Scientist: The target is a transglutaminase-like domain-containing protein from Plantibacter.

Target sequence: MQRTLTASLDLRVHDRADLIFSIAVAGGTPLASERLQVRSSDGPCAVTEILGPDDTRLHRVIAEPGRLQVDYEAVVVGQAVPRAVDPLETVTALRPSRYCESDALFSLARSELGYLLEHRRLHEDGTVSGGLQILPWVAAWVGRHLSYVSGSTTVSDSAVSTLAAGQGVCRDFAHLTIAMLRALDIPARYAAVYAPGLVPMDFHAVAEGFVDGAWHVVDATGLAPRQSLVRIATGRDAADVAWLSNHHGNVTVEDMRIDALIDVLPTDDPAQPVVLA

Starting minibinder: GREERRERKRKELLELVDELKDLVAELSGEDKEEAEEILEEIEEEAIDKALDEGDYDPLITEHFLLSQKFKTNPQYDKVIEVIKKILAVAVSDD

Co-folded model of the target and the binder:
Amino acid sequence: MQRTLTASLDLRVHDRADLIFSIAVAGGTPLASERLQVRSSDGPCAVTEILGPDDTRLHRVIAEPGRLQVDYEAVVVGQAVPRAVDPLETVTALRPSRYCESDALFSLARSELGYLLEHRRLHEDGTVSGGLQILPWVAAWVGRHLSYVSGSTTVSDSAVSTLAAGQGVCRDFAHLTIAMLRALDIPARYAAVYAPGLVPMDFHAVAEGFVDGAWHVVDATGLAPRQSLVRIATGRDAADVAWLSNHHGNVTVEDMRIDALIDVLPTDDPAQPVVLA
Amino acid sequence: GREERRERKRKELLELVDELKDLVAELSGEDKEEAEEILEEIEEEAIDKALDEGDYDPLITEHFLLSQKFKTNPQYDKVIEVIKKILAVAVSDD
Repeated sequence: MQRTLTASLDLRVHDRADLIFSIAVAGGTPLASERLQVRSSDGPCAVTEILGPDDTRLHRVIAEPGRLQVDYEAVVVGQAVPRAVDPLETVTALRPSRYCESDALFSLARSELGYLLEHRRLHEDGTVSGGLQILPWVAAWVGRHLSYVSGSTTVSDSAVSTLAAGQGVCRDFAHLTIAMLRALDIPARYAAVYAPGLVPMDFHAVAEGFVDGAWHVVDATGLAPRQSLVRIATGRDAADVAWLSNHHGNVTVEDMRIDALIDVLPTDDPAQPVVLA
Repeated sequence: GREERRERKRKELLELVDELKDLVAELSGEDKEEAEEILEEIEEEAIDKALDEGDYDPLITEHFLLSQKFKTNPQYDKVIEVIKKILAVAVSDD
């Protein structure tokens, strides 16, 4: 399985700005090749790599006013090998967050999906058995309650506002999925991904639920096969996973082109578990 | 005893599965054929794994697959209500 991933960003920097990019594939991804270039009208820019939690790689550029072109390219061959999971990751993933108000949705989640939890067991050693088969039910619930409507939401919308509106984009589907999972005591996190097979092509966002010692993909949109996805970054919700943030100066995105190609597009069976390790 | 209770529970589950069979009979084409195969798996294996081995995963998975045959069907909510009863009976204290 070979995936070819590109991101091409054309930016206008209005003031000197501290730019943080999250577009490179996560650490541990089996790379045949990778290249990140940032260029201004004055030539190549210095890029500082910052290692974030959970194998996230950030790239920082202090940009001067003018045009800035960012080009990222990666060829991925095979699947990553699973790594040991830090317990802090799972603790953090049980808590409500800015866009995933699992506390506000606790009663709803238990009323709608709590019947699926009765077979789960917390053991004396702290491990939890059962629940892997719950993940497709949550995805189906979210997919039944939301319509995918491009342009329907803003970055300030949350799981609660999305549920009330009944529509959103991949970010909103992921946030509601995460909030519902956390309300069911399933650790859940937001994952930004490249998504071979997504139409129209863009950055994609999914939930991951922690069951049986692994993070499993939960994508209520059904818009790309889960097996094709390549992780960029993970976090509590979208607040941790912006592909670009700018500080101290204003920036305009003039153009953005994302491509993700796979040699053979897999068939996705929603009942089968998927891990992006 | 416990074996008598388990056998009553098995009978109750099969009666609830009969309600699902009635709903599946209203489907057509490949969805109906696939739903009938799922019901057969529930009756022949998934119930017994839950009752005899305490392994509820096949029962939950097969009912998920069944529910998805109804995802655009007006009877979806009724299918979910029967599935809730089945899962509640299967996990009840025994």

Colleague: Every structure and binding outcome here comes from prediction, not measurement.

Scientist: The first variant is G54D, at a binder loop glycine with no lasting target contact. What happens?

Colleague: Computed binding goes up, and this becomes the template, the design that further changes build on. Asp54 makes no lasting contact either, so the contacts don't explain the gain.

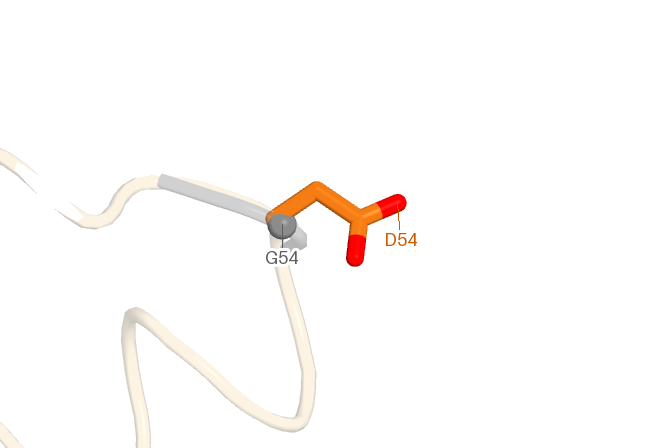
G54D, with the old residue in gray and the new in orange; target residues, blue in close-ups, are too distant to appear here. Here and below, any dashes link polar atoms that lie close in one sampled model; the discussion ignores those that don't recur across predictions.

Scientist: What about K71S? The binder's Lys71 sits in a loop and has a backbone hydrogen bond with the target's Arg144.

Colleague: It underperforms badly in silico, and the template keeps lysine. The binder can't be placed reliably on the target. A backbone bond needn't depend on the side chain, so the cause is unclear.

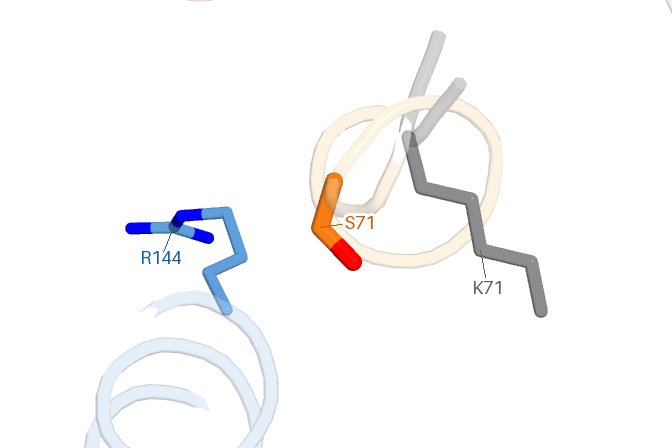
K71S beside the target's Arg144.

Scientist: And T61F/F64Y/L87P? In binder helix 4, Thr61 grazes the target's Gln133 and Ala271, while Phe64 rests against its Pro136, Trp137, Ala140, Pro270 and Ala271. Leu87, in binder helix 5, meets the target's Tyr115.

Colleague: Computed binding goes down sharply, and no dependable complex emerges. Proline lacks the backbone hydrogen that a helix needs, making L87P a plausible culprit, but the three changes aren't separated.

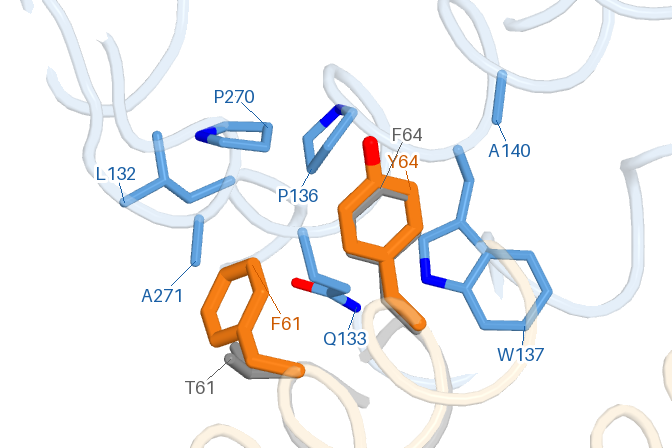
F64Y and T61F, with target residues including Gln133, Pro136, Trp137 and Ala271.

Scientist: How does I80R fare? Ile80, in binder helix 5, lies against the target's Trp137.

Colleague: It underperforms the template by a wide margin in silico, with no convincing placement. A long, charged side chain probably fits poorly where a compact hydrocarbon meets the tryptophan ring.

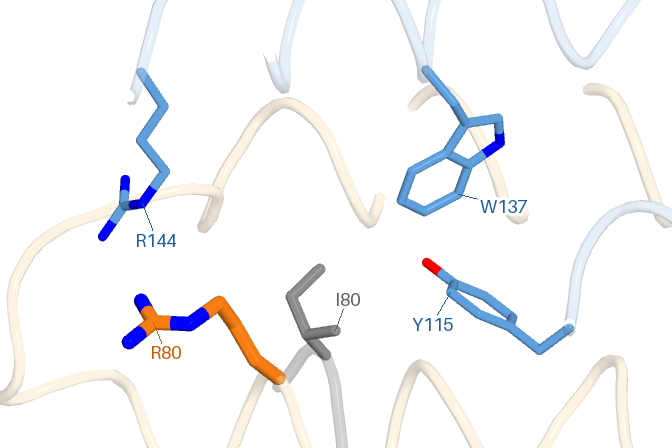
I80R overlaid on the template's pose, with the target's Tyr115, Trp137 and Arg144.

Scientist: A turn along that helix, Lys84 leans on the target's Tyr115. What does K84L do?

Colleague: Computed binding goes down steeply. Leu84 only brushes the target's Glu112. The binder's Ala88 picks up Tyr115, but its Leu87 loses that ring and its Ser67 loses the target's Trp137. Lysine's long, flexible chain may lie along tyrosine in a way that branched leucine can't.

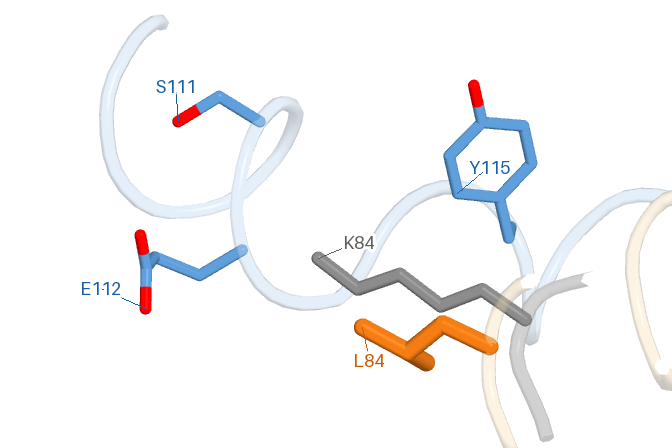
K84L with the target's Ser111, Glu112 and Tyr115.

Scientist: Take L65F/K71E/Y76W. The binder's Leu65, in helix 4, touches the target's Ala271. Its Tyr76, in helix 5, lies against the target's Arg144, the partner of Lys71's backbone bond.

Colleague: That variant underperforms heavily in silico. Phe65 and Trp76 keep the same partners, but Glu71 hardly reaches Arg144, and the binder's Ile80 comes off the target's Trp137. The lost hydrogen bond may contribute, though no change is isolated. An acid placed near arginine doesn't guarantee a salt bridge.

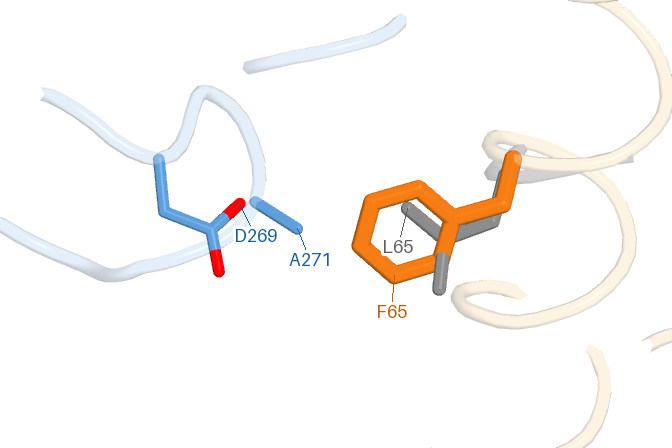
L65F near the target's Asp269 and Ala271.

Scientist: What of Y56N/D57Y/F64V, all in binder helix 4? Tyr56 contacts the target's His119, Asp57 its Gln133, and Phe64 the patch around its Pro136 and Trp137.

Colleague: Computed binding goes far down, leaving no trustworthy arrangement to inspect. Shrinking two aromatic residues could remove useful packing, and the bulkier Tyr57 might also interfere.

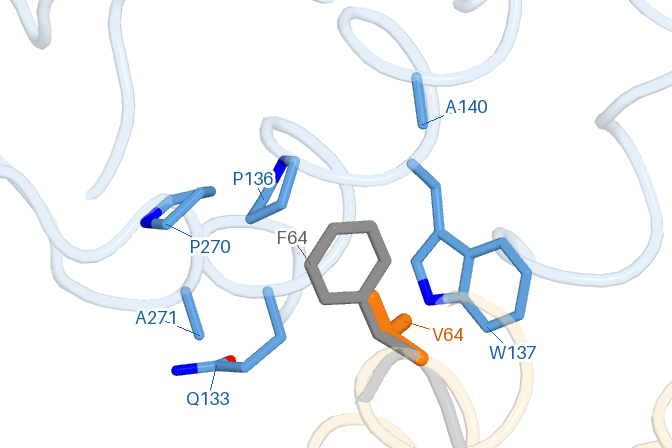
F64V superimposed on the template's pose, with target residues including Pro136, Trp137, Pro270 and Ala271.

Scientist: And H63L? His63, in binder helix 4, only skims the target's Trp137.

Colleague: It outperforms in silico, so H63L joins G54D in the template. Leu63 also just skims Trp137, and the binder's Ile80 loses its packing there, so contacts don't account for the gain. Leucine's stronger preference for helices may help.

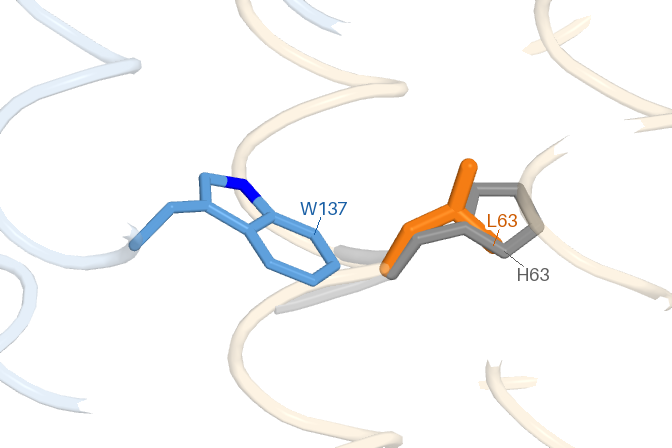
H63L next to the target's Trp137.

Scientist: What happens with A88G? Ala88, in binder helix 5, lightly touches the target's Glu118.

Colleague: Computed binding is about level, and the template keeps alanine. Gly88 has no persistent target contact, which suggests that the light touch contributes little.

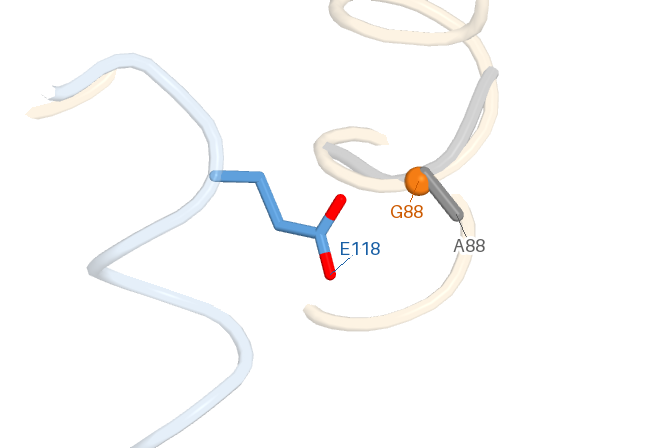
A88G with the target's Glu118.

Scientist: How about F64L/S67E/L87N? The binder's Phe64 spans the target's Pro136, Trp137, Ala140, Pro270 and Ala271. Its helix 4 neighbor Ser67 also meets Trp137, and its Leu87 meets the target's Tyr115.

Colleague: Computed binding goes down a long way. Leu64 retains only Pro136 and Trp137, and Glu67 stays against Trp137. Asn87 keeps Tyr115 and hydrogen-bonds to the target's His119. The binder's Tyr76 gains a hydrogen bond to the target's Arg144, but Lys71 loses its own, and the binder's Leu65 leaves Ala271. The new polar bonds apparently can't make up for less nonpolar coverage, though any of the changes could be responsible.

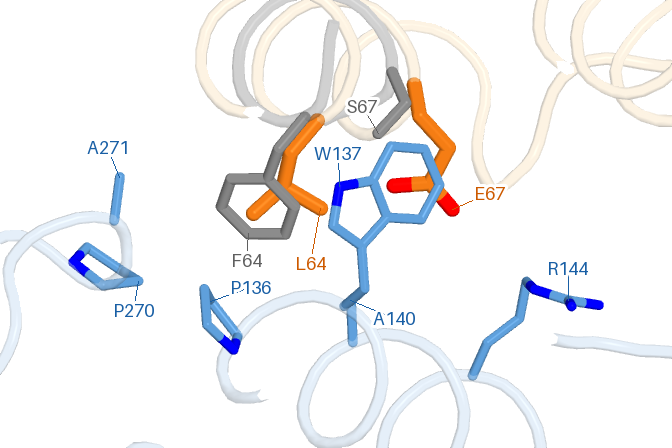
F64L and S67E, with target residues including Pro136, Trp137, Ala140 and Arg144.

Scientist: What about I38V/K71S/I83G? Ile38, in binder helix 2, has no regular target contact. Lys71 has its backbone bond to the target's Arg144, and Ile83, in binder helix 5, rests on the target's Trp137.

Colleague: This variant outperforms in silico, and all three changes enter the template. Val38 and Gly83 have no regular target contact, while Ser71 keeps the backbone bond. Trp137 gains packing from the binder's Leu63 and Ile80, plus a hydrogen bond with the backbone of its Ile60. Meanwhile, Ile60 loses the target's His119, and the binder's Phe64 loses the target's Ala140.

Scientist: Yet K71S alone underperforms badly in silico.

Colleague: So its effect seems to depend on context. Removing Ile83's bulk may let the other binder residues settle around Trp137, but no variant tests that change alone.

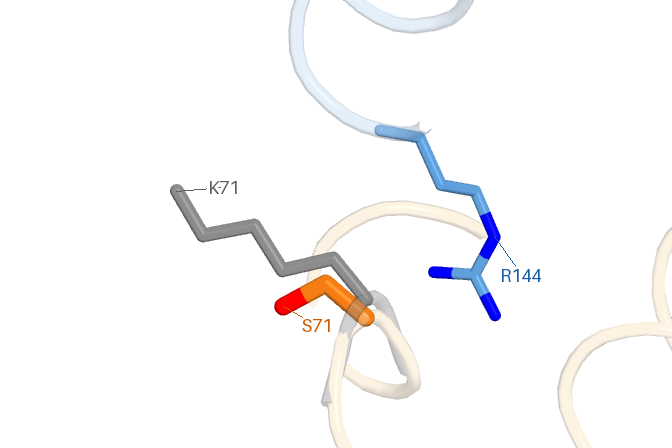
K71S, from I38V/K71S/I83G, beside the target's Arg144.

Scientist: Then L63K/L65V/L87Q? The binder's Leu63 now presses on the target's Trp137, Leu65 grazes the target's Ala271, and Leu87 sits against the target's Tyr115.

Colleague: It underperforms severely in silico and has no reliable docked position. Putting charged or polar groups in place of leucines beside two aromatic rings is a likely cause, although the individual effects are unresolved.

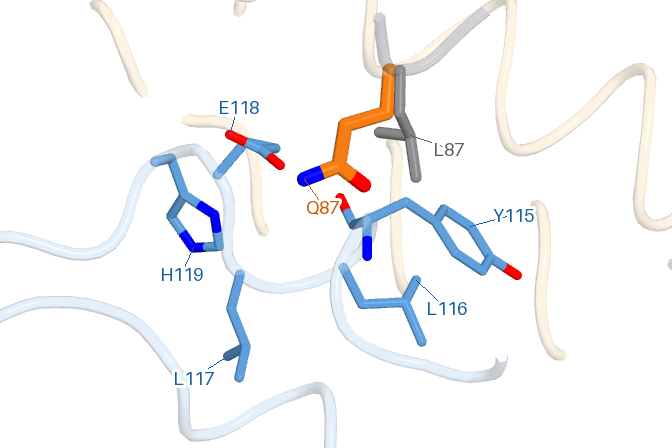
L87Q overlaid on the template's pose, with target residues Tyr115 through His119.

Scientist: What does F64Y do alone? The binder's Phe64 currently contacts the target's Pro136, Trp137 and Ala271.

Colleague: Computed binding is essentially unchanged, so phenylalanine stays. Tyr64 keeps the same partners, suggesting that the ring does the work and the hydroxyl is tolerated. That points toward T61F or L87P in the earlier combination, though the template has changed since.

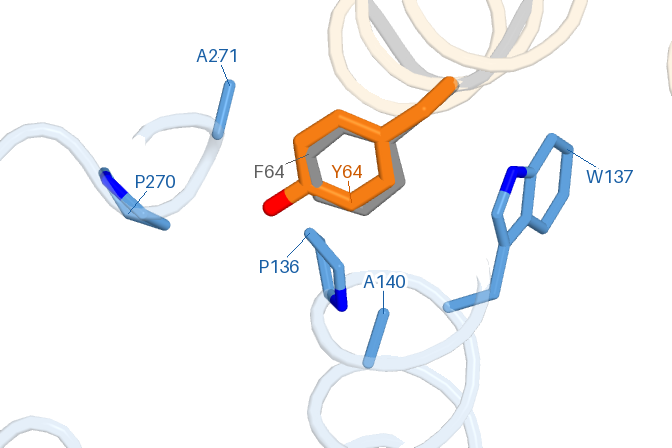
F64Y among the target's Pro136, Trp137, Ala140, Pro270 and Ala271.

Scientist: And L63R, at the binder leucine lying against the target's Trp137?

Colleague: Computed binding goes down drastically, with no credible placement. Together with the histidine and lysine variants, this suggests that position 63 favors a nonpolar side chain. Arginine can stack on tryptophan, but burying its charge here may cost too much.

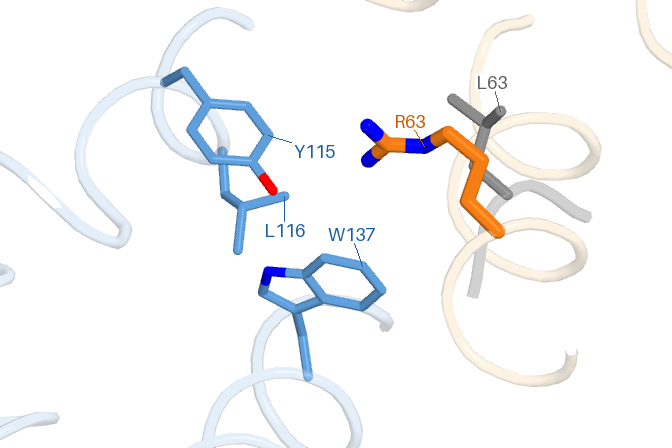
L63R with the target's Tyr115, Leu116 and Trp137.

Scientist: The binder's Ile80 also rests on the target's Trp137. How does I80F fare?

Colleague: It greatly underperforms in silico. Phe80 keeps Trp137 and reaches the target's Tyr115, while the binder's Phe64 and Leu87 gain the target's Pro270 and Leu116, respectively. Those added contacts don't explain the drop. Given I80R too, this position may simply suit a compact side chain.

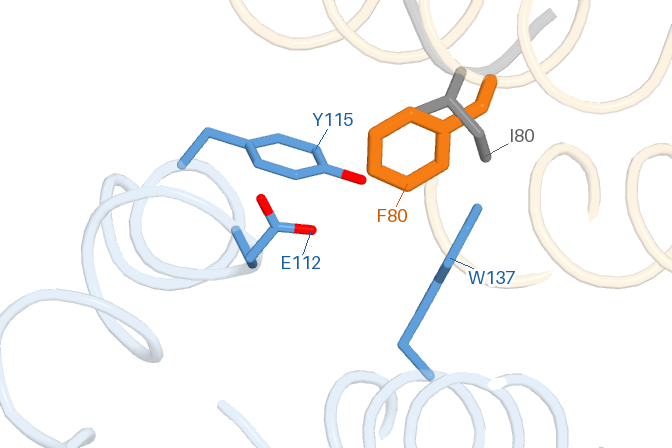
I80F with the target's Glu112, Tyr115 and Trp137.

Scientist: What about E34D/F70P/S71I? The binder's Glu34, in helix 2, and Phe70, in helix 4, make no sustained target contact. Its Ser71 holds the backbone bond to the target's Arg144.

Colleague: Computed binding goes down sharply, and the binder's position becomes uncertain. Proline could distort the end of helix 4, or isoleucine could strain the adjoining loop, but the changes can't be disentangled.

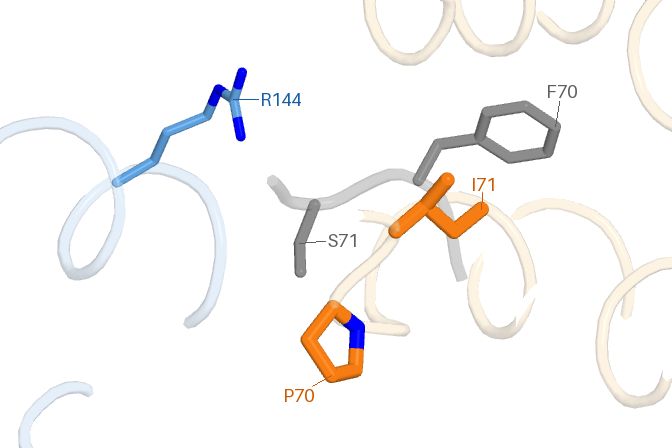
S71I and F70P superimposed on the template's pose, near the target's Arg144.

Scientist: Which design is best overall?

Colleague: The template carrying I38V/G54D/H63L/K71S/I83G. It far outperforms the starting design in silico, and its interface is predicted with confidence.

Final sequence: GREERRERKRKELLELVDELKDLVAELSGEDKEEAEEVLEEIEEEAIDKALDEDDYDPLITELFLLSQKFSTNPQYDKVIEVGKKILAVAVSDD

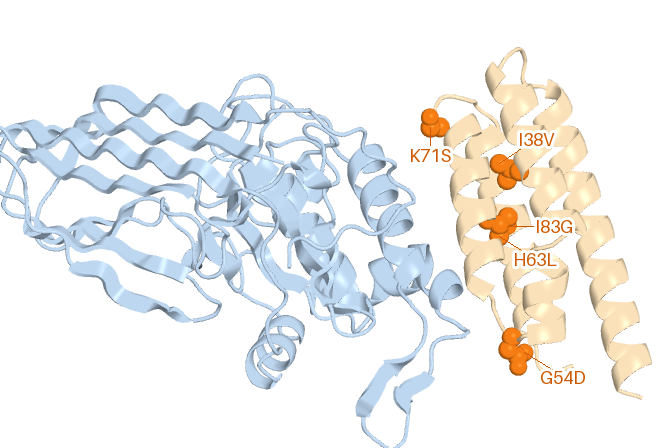
The whole final complex, with the target in pale blue, the binder in pale orange and side chains that differ from the start as orange spheres.

Scientist: So what does this target want from a binder?

Colleague: The predictions favor a snug, mostly nonpolar fit around the target's Trp137, supplied by binder helices 4 and 5. That means leucine at 63, isoleucine at 80 and phenylalanine or tyrosine at 64, whose ring also covers the target's Pro136 and Ala271. The binder's Ser67 and the backbone of its Ile60 complete that setting, and a small residue at 83 may make room.

Around this center, the predictions favor keeping the binder's long Lys84 and nonpolar Leu87 against the target's Tyr115, and its Tyr76 and position 71 backbone bond at the target's Arg144. The binder's Asp57, Ile60 and hydrogen-bonding Thr61 meet the target's Gln133, while its Tyr56 and Val91 touch the target's His119 and Glu118, respectively, though none of these is tested alone.

The predictions disfavor positive charge at 63 or 80, phenylalanine at 80, leucine at 84 and, less certainly, prolines in the interface helices or smaller side chains at 64. Extra contacts alone don't ensure better computed binding, and a change that is disfavored by itself can be tolerated in combination.